Reading a nanobody interface on pyridoxamine 5'-phosphate oxidase

The target is a bacterial pyridoxamine 5'-phosphate oxidase, or possibly one domain of it. The site combines strands, neighbouring helices and loops, and presents both hydrophobic and charged side chains.

Target sequence: MAKQFPALDDKHIQFIEQQKLFFVATAADQGYVNVSPKGLDSLRIINKHTVAWLNLTGSGNESAAHILQNPRMTLMFCSFDKQPLILRLYGTATAIHPKDSDWPQYDGLFPDYRGARQIFLLSIELVQTSCGFAVPY

Starting binder, a nanobody of 118 residues: QVQLVESGGGLVQPGGSLRLSCAASGFTISDYAMTWVRQAPGKGPEWIAVIFLSGSTDRTDSTKGRFTISRDNAKNTLYLQMTSLKPEDTALYYCAKPNVRPGGPGYRGPGTQVTVSS

Structure prediction before any mutation:
């Protein structure tokens, strides 16, 4: 059974922090949906409504191109073992680039990282949990 | 009404220690990622440490092992413990709450001066 929340709660944050990776989904108005895996070390929770993730590679270029046309972005976190849970964050994203005046404050959330291509800022509109028990290995 | 006020700076000799405080009002610091930032004369801001909602932390390589960010949620106060201070640590130090929307100025305090000199 799926449950919906308007924002992250402490249990959601604990679950997210226990994962090793997450998935990012974006799509333009037309064409295929992009789904890309990312390591959790690229993710920062700014508050219960906002997360940032850091793109160090070219894989985020498709996501950046998608959100220019359509800003929707979904993050997905899965566990199949100890906590069989699927957590999805739905919302709208903005790409922050090194030339942007906002870059320093968001780059500051990732103090050990160099050479970032962009940072995606996700404004969370919906948090959804569902049972990971139904997802086959 | 977000307000951040830093204290604890001063003049210190190389190798010395300082503990900076950042008193917050108008919001709960444990609800946000909070940062310490420094700015030396003629240089851009340098984000040096961050503490997240869960209490986990991160910091730059240049201050790793010397600076520790922490918070006291009951006092709504952020701390930066600095040890083994070097002349290159001389800067204005301020705490910051990141802007959750692009284009906003963010929130920071006025800062506290740290001067490392013999």
């Amino acid at each position: 059974m799926a449950k919906q929340f308007p924002a992250l709660d402490d249990k959601h944050i604990q679950f997210i922090e226990q994962q090793k990776l997450f998935f990012v989904a974006t799509a333009a108005d037309q064409g295929y949906v992009n789904v890309s895996p990312k390591g959790l070390d690229s993710l920062r929770i700014i508050n219960k409504h906002t997360v940032a993730w850091l793109n160090l590679t070219g894989s985020g270029n498709e996501s950046a191109a998608h959100i220019l046309q359509n800003p929707r972005m979904t993050l997905m976190f899965c566990s199949f073992d100890k906590q069989p849970l699927i957590l999805r964050l739905y919302g709208t994203a903005t790409a922050i680039h090194p030339k942007d005046s906002d870059w320093p404050q968001y780059d500051g959330l990732f103090p050990d990282y160099r050479g970032a291509r962009q940072i995606f800022l996700l404004s969370i509109e919906l948090v959804q949990t569902s049972c990971g028990f139904a997802v086959p290995y | 009404q977000v307000q951040l006020v830093e204290s604890g700076g001063g003049l210190v000799q190389p190798g010395g220690s300082l503990r900076l405080s950042c008193a917050a009002s108008g919001f709960t610091i444990s609800d946000y990622a909070m940062t310490w930032v420094r700015q030396a004369p003629g240089k851009g801001p340098e984000w040096i440490a961050v503490i997240f909602l869960s209490g986990s932390t991160d910091r730059t390589d240049s201050t790793k092992g010397r600076f520790t960010i922490s918070r006291d949620n009951a006092k709504n106060t952020l701390y930066l413990q600095m040890t083994s201070l070097k002349p290159e640590d001389t800067a204005l130090y301020y705490c910051a709450k990141p802007n959750v929307r692009p284009g906003g100025p963010g929130y920071r305090g006025p800062g506290t001066q740290v001067t490392v000199s013999s």

Every structure and every effect on binding described here is computed, not measured. Numbering runs sequentially along each chain, without an antibody scheme, and residues belong to the binder unless labelled as the target's. Each mutant is made from the incumbent, the best design so far.

Q: In CDR2, Asp58 forms a salt bridge with target Arg44 and rests against target Pro111. Is it true, as my colleague thinks, that D58F is predicted to bind more poorly than the starting design?

A: No, it is predicted to bind more strongly, and becomes the incumbent. Phe58 lies against target Arg44, Pro111 and Asp112. Phe52 gains contact with target Ile45, and framework Asp61 no longer sits near the like charge of target Asp112. An aromatic ring covering this patch may be worth more than the salt bridge.

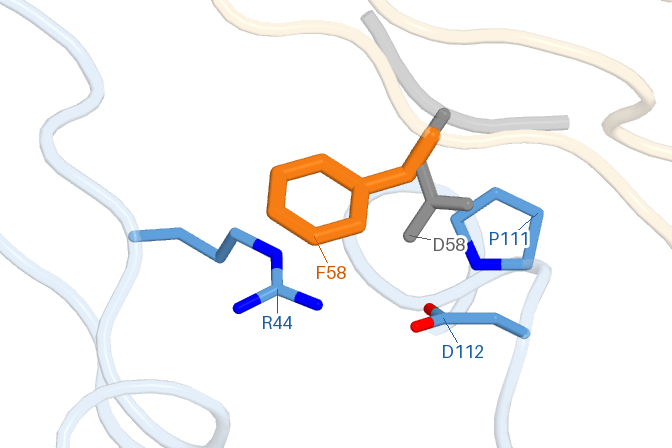
D58F beside target Arg44, Pro111 and Asp112, with the old side chain gray, the new one orange and target residues blue. Throughout, dashed lines are the polar contacts of just the one model drawn; some don't hold up in repeat predictions, and the text doesn't count them.

Q: Ala33 in CDR1 touches target Ile46, and their backbones share a hydrogen bond. In CDR2, Leu53 nestles against target Ile13, Ile45 and Asn47, while Arg59 grazes target Pro111 and Asp112. Does A33I/L53F/R59A render the binder less effective?

A: Yes, far less effective by prediction, so the incumbent stays. The mutant cannot be placed reliably on the target. Phenylalanine might crowd the space leucine fills, but no single change can be blamed.

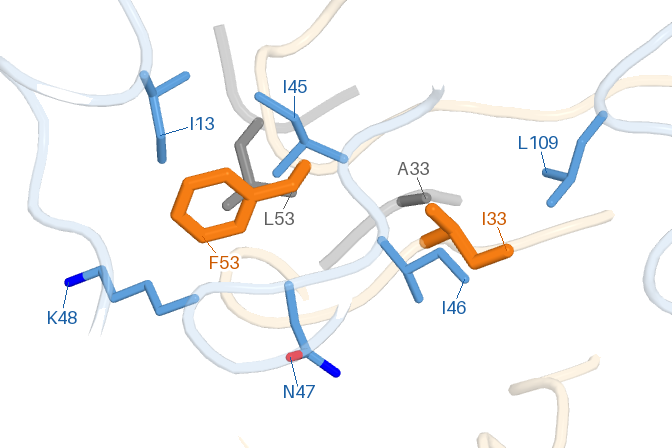
L53F and A33I near target Ile13, Ile45, Ile46 and Asn47.

Q: A33V/R59L/R101K revisits Ala33, on target Ile46, and the peripheral Arg59. It also replaces Arg101 in CDR3, which has a backbone hydrogen bond to target Tyr106. Is this an improvement or a regression?

A: A large predicted regression, and it is dropped. With no dependable model of the complex, contacts cannot explain why. This mutant and the previous one both remove Arg59, which is suggestive but not proof.

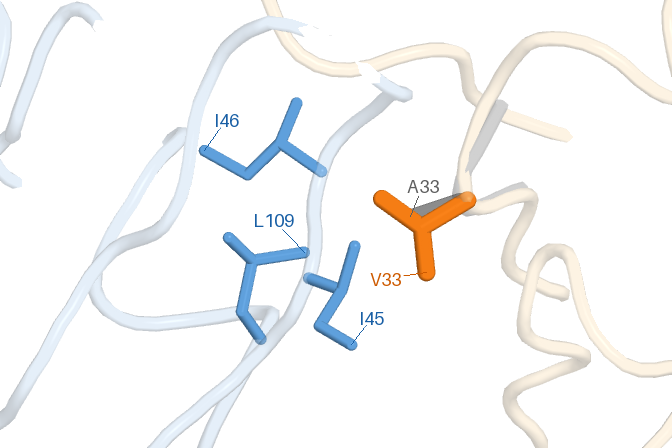
A33V beside target Ile45, Ile46 and Leu109.

Q: L53I/R101N alters the leucine against target Ile13, Ile45 and Asn47, and the arginine bonded to target Tyr106. My colleague expects poorer binding. Do you agree?

A: No, predicted binding is comparable, and the incumbent remains. Ile53 keeps leucine's partners, as seems reasonable for a hydrophobic residue of equal size. Asn101 only brushes target Tyr106 and Leu121, and Phe52 leaves target Ile45, apparently at little net cost.

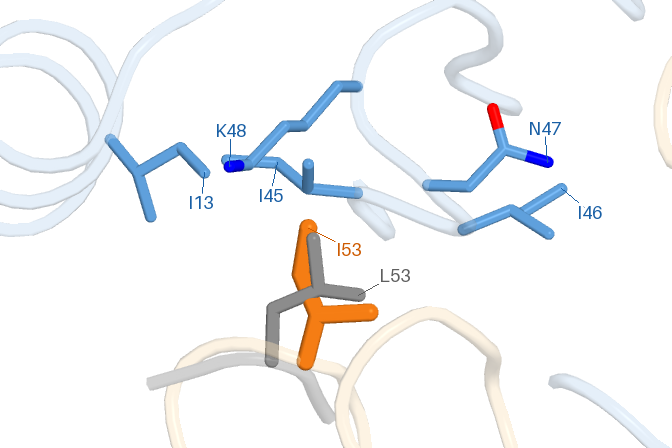
L53I among target Ile13, Ile45 and Asn47.

Q: Ala33 meets target Ile46, while Val100 in CDR3 makes glancing contact with target Ile46, Asn47, Thr50, Tyr106 and Leu121. Does A33I/V100T make the binder less effective?

A: No, it is predicted to be more effective, and both changes carry forward. Ile33 keeps the backbone bond and presses against target Arg44, Ile46 and Leu109. Thr100 rests on target Thr50, and Pro98 gains target Ile46 and Tyr106. Val50, Phe52 and Phe58 lose contact with target Pro111, Ile45 and Arg44, respectively.

Isoleucine plausibly fills hydrophobic space that alanine leaves empty, although this mutant does not separate the two changes. A33I also appears in A33I/L53F/R59A, so a poor combination need not condemn each member.

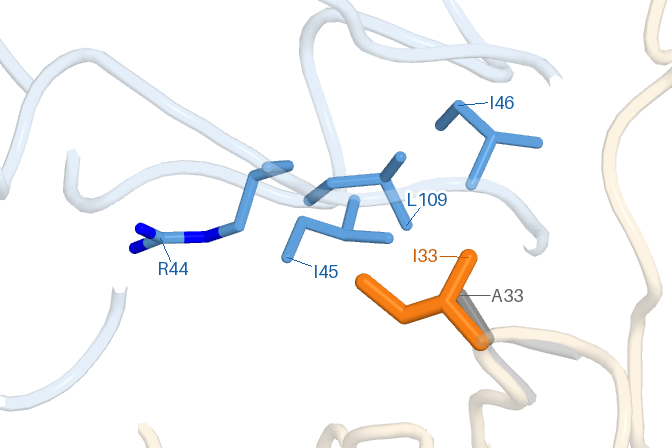
A33I beside target Arg44, Ile45, Ile46 and Leu109.

Q: In CDR3, Pro98 contacts target Ile46, Tyr106 and Leu109, Arg101 has its backbone bond to target Tyr106, and Pro102 lies on target Thr94 and Leu121. Is P98A/R101N/P102R a step forward or back?

A: A long step back in predicted binding, with no trustworthy placement, so the incumbent holds. Since R101N is tolerated alongside L53I, suspicion falls on losing the prolines, whose rings may both shape the loop and supply contact surface.

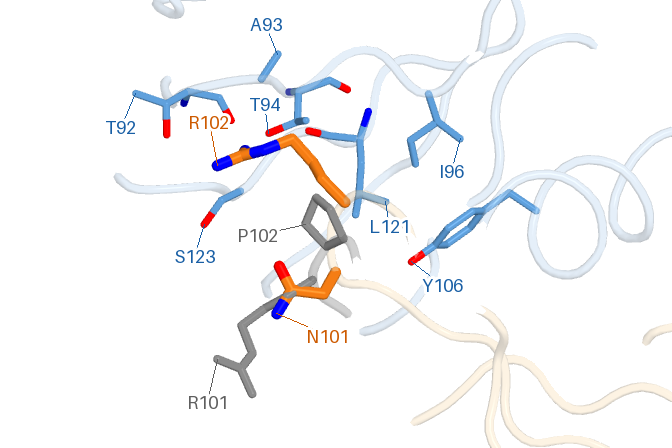
P102R and R101N, laid onto the earlier design's pose, near target Thr94, Tyr106 and Leu121.

Q: Phe52 in CDR2 leans on target Arg44. In CDR3, backbone hydrogen bonds link Asn99 to target Gln105 and Tyr106, and Gly103 to target Asp102. Is my colleague justified in expecting weaker binding from F52W/N99R/G103N?

A: Yes, computed binding is far weaker, and the mutant is set aside. No convincing complex emerges. All three replacements are larger, so crowding is possible, but their effects cannot be separated.

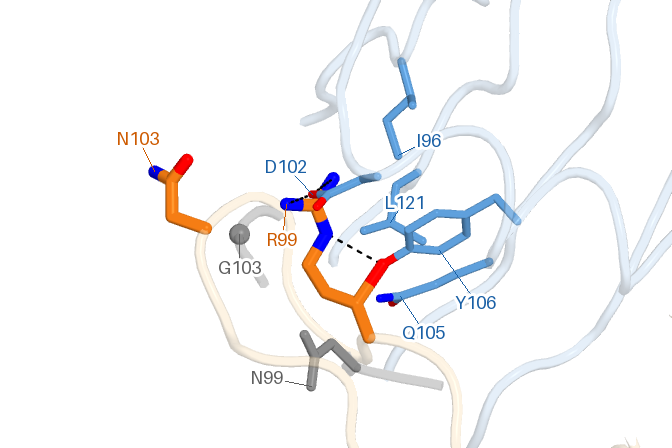
N99R and G103N near target Asp102, Gln105 and Tyr106.

Q: Gly104 in CDR3 makes backbone hydrogen bonds to target Asp102 and Gln105. Does G104S render the binder less effective?

A: No, it is modelled as about equally effective, and the incumbent stays. Ser104 keeps only the bond to target Gln105, and Pro98 loses target Tyr106. A small side chain seems acceptable here without adding anything.

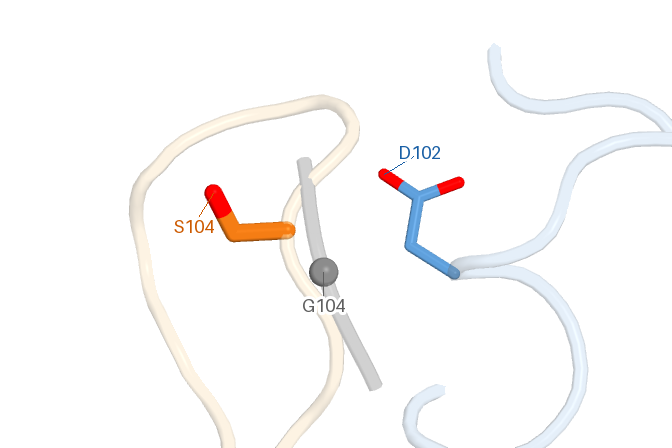
G104S beside target Asp102.

Q: Tyr32 in CDR1 rests on target Asn47, Gly104 bonds to target Asp102 and Gln105, and Gly106 in CDR3 scarcely reaches target Gln105. Is Y32H/G104S/G106E an improvement or a regression?

A: A predicted improvement, and all three changes enter the incumbent. His32 still meets target Asn47, Ser104 keeps the backbone bond to target Gln105, and Glu106 lies against that glutamine. Pro98 loses target Ile46 and Tyr106. G104S alone is neutral, so the added contact at 106 is a plausible contributor, though it is not isolated.

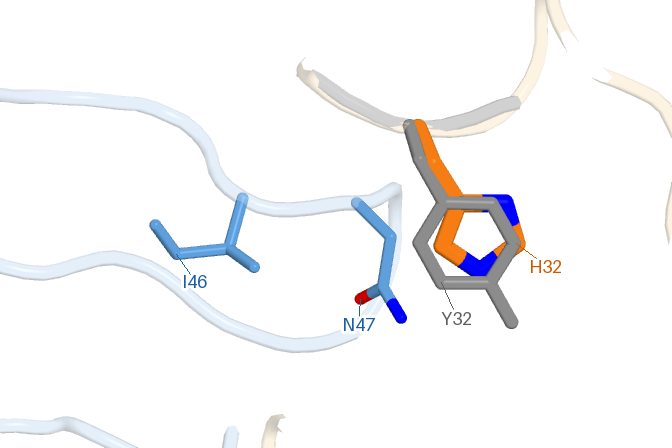
Y32H beside target Ile46 and Asn47.

Q: Glu106 now sits against target Gln105. My colleague thinks E106N binds more poorly than the incumbent. What is your opinion?

A: The prediction agrees, by a wide margin, so Glu106 stays. Asn106 still touches target Gln105 and even adds hydrogen bonds to it. However, Asn99 loses its backbone bond to that residue, and framework Trp47 trades target Pro104 for target Leu109. The shorter, neutral side chain may gain its bonds by disturbing the surrounding fit.

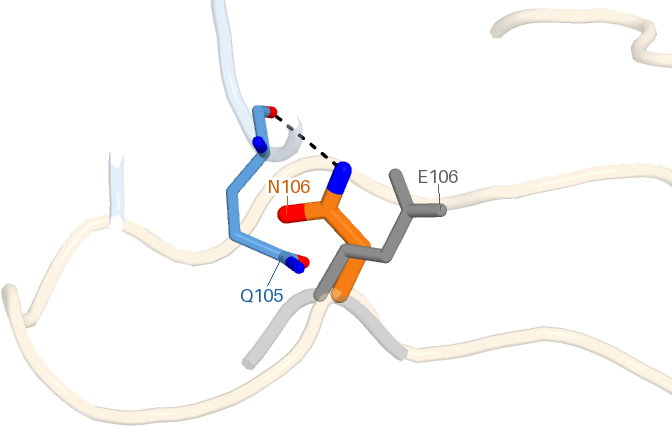
E106N beside target Gln105.

Q: Thr100 touches target Thr50. Does T100V, which restores the starting residue, make the binder less effective?

A: No, predicted binding is about equal, and Thr100 is kept. The similarly shaped valine makes the same contact, so the hydroxyl appears dispensable. This points to Ile33 as the likelier source of the gain from A33I/V100T.

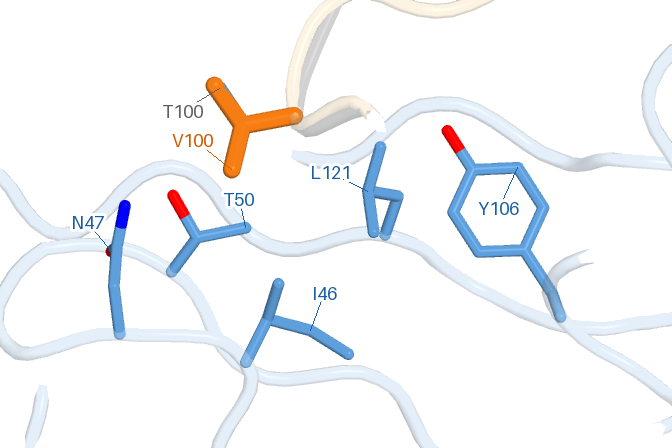
T100V among target Ile46, Asn47, Thr50, Tyr106 and Leu121.

Q: Phe58 now covers target Phe110 and Pro111, and Glu106 contacts target Gln105. Is F58D/E106T a gain or a loss for binding?

A: A large predicted loss, leaving the incumbent in place. There is no reliable structure to inspect, but the result fits the earlier single changes, which favor phenylalanine over aspartate at 58 and show that 106 is sensitive.

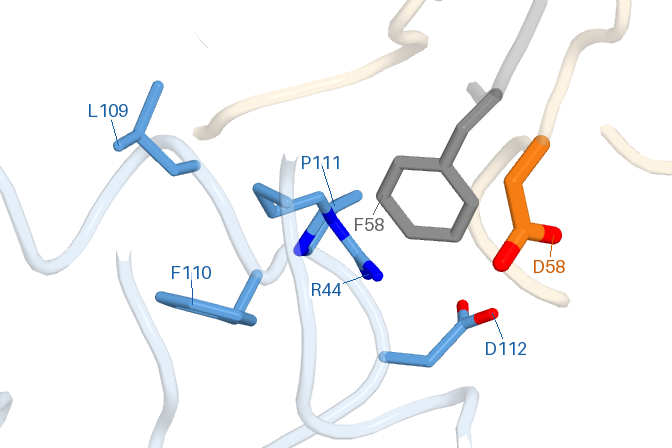
F58D near target Arg44, Phe110, Pro111 and Asp112.

Q: Ser54 in CDR2 hydrogen-bonds to target Glu17, Phe58 lies on target Phe110 and Pro111, and Thr100 meets target Thr50. Is S54D/F58R/T100V the poorer binder, as my colleague suspects?

A: Yes, it is predicted to be much poorer and is not kept. Asp54 puts a negative charge near target Glu17. Arg58 puts a positive one near target Arg44, although it bonds to the backbone of target Gly108 and Phe110. Ile33 loses target Arg44, and Trp47 loses target Pro104 and Gln105. As T100V alone is neutral, one or both charge repulsions are the likely cause.

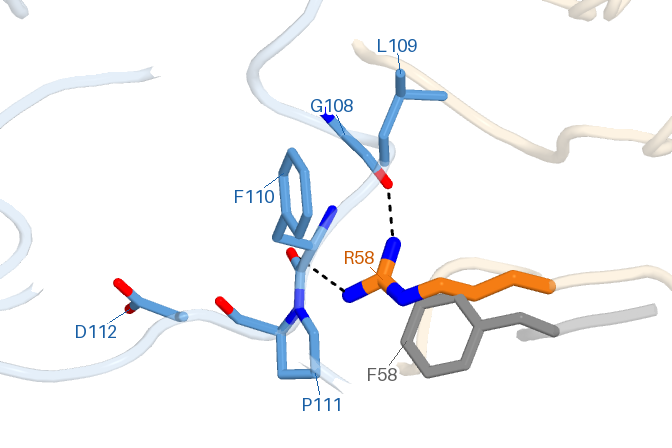
F58R near target Gly108, Leu109, Phe110 and Pro111.

Q: Asn99 makes backbone hydrogen bonds to target Gln105 and Tyr106. Does N99V render the binder less effective?

A: Yes, far less effective in the computation, so Asn99 remains. Val99 keeps the same bonds, and the contacts do not explain the loss. Valine branches close to the backbone and might strain the loop, but that is conjecture.

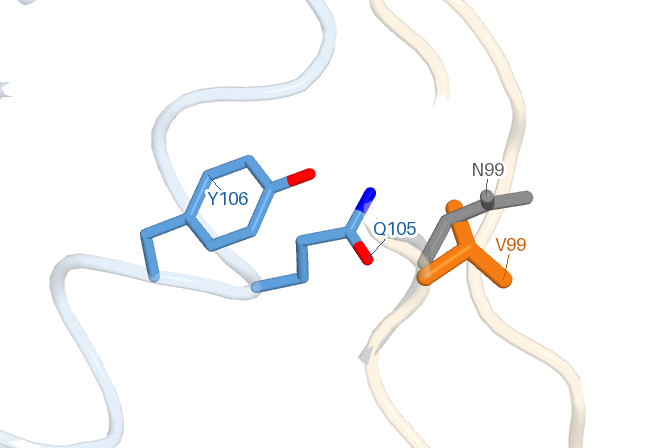
N99V beside target Gln105 and Tyr106.

Q: His32 rests against target Asn47. Is H32V an improvement or a regression?

A: Neither; its predicted binding is on par, and His32 stays. Val32 keeps the contact, suggesting that a ring is unnecessary. In CDR3, Pro98 trades target Leu109 for target Ile46, Gly103 gains a backbone bond to target Ser101, and Pro102 leaves target Thr94 and Leu121.

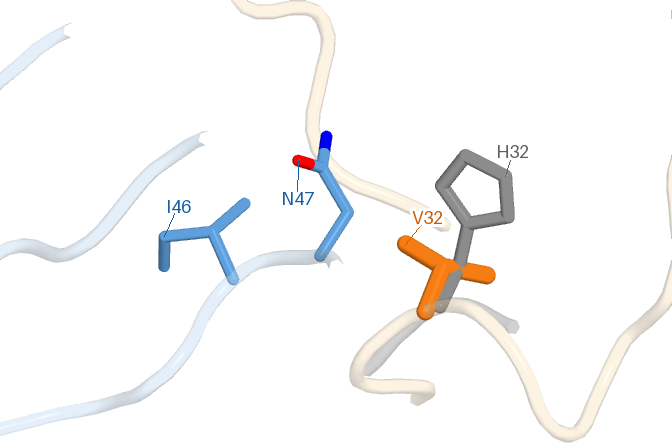
H32V beside target Ile46 and Asn47.

The best design overall carries Y32H/A33I/D58F/V100T/G104S/G106E. It is predicted to bind far better than the start, and its interface is modelled with confidence.

Final sequence: QVQLVESGGGLVQPGGSLRLSCAASGFTISDHIMTWVRQAPGKGPEWIAVIFLSGSTFRTDSTKGRFTISRDNAKNTLYLQMTSLKPEDTALYYCAKPNTRPGSPEYRGPGTQVTVSS

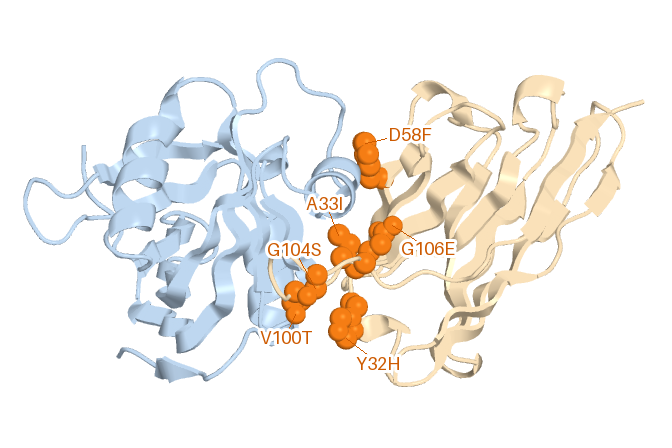
The whole final complex, with the target pale blue, the binder pale orange and side chains that differ from the start as orange spheres.

Against this target, the predictions favor hydrophobic coverage: phenylalanine at 58 over target Phe110 and Pro111, probably isoleucine at 33 against target Arg44, Ile46 and Leu109, and leucine or isoleucine at 53 against target Ile13 and Ile45. Trp47, Phe52 and the bond from Ser54 to target Glu17 support this arrangement, though none is tested alone. In CDR3, they favor Asn99 and Glu106 beside target Gln105, and probably the prolines at 98 and 102. Positions 32, 100 and 104 tolerate the alternatives tried.

The predictions argue against valine at 99 and asparagine at 106 and, less certainly, against removing Arg59 or placing like charges beside target Glu17 and Arg44. Keeping or adding hydrogen bonds does not by itself preserve predicted binding.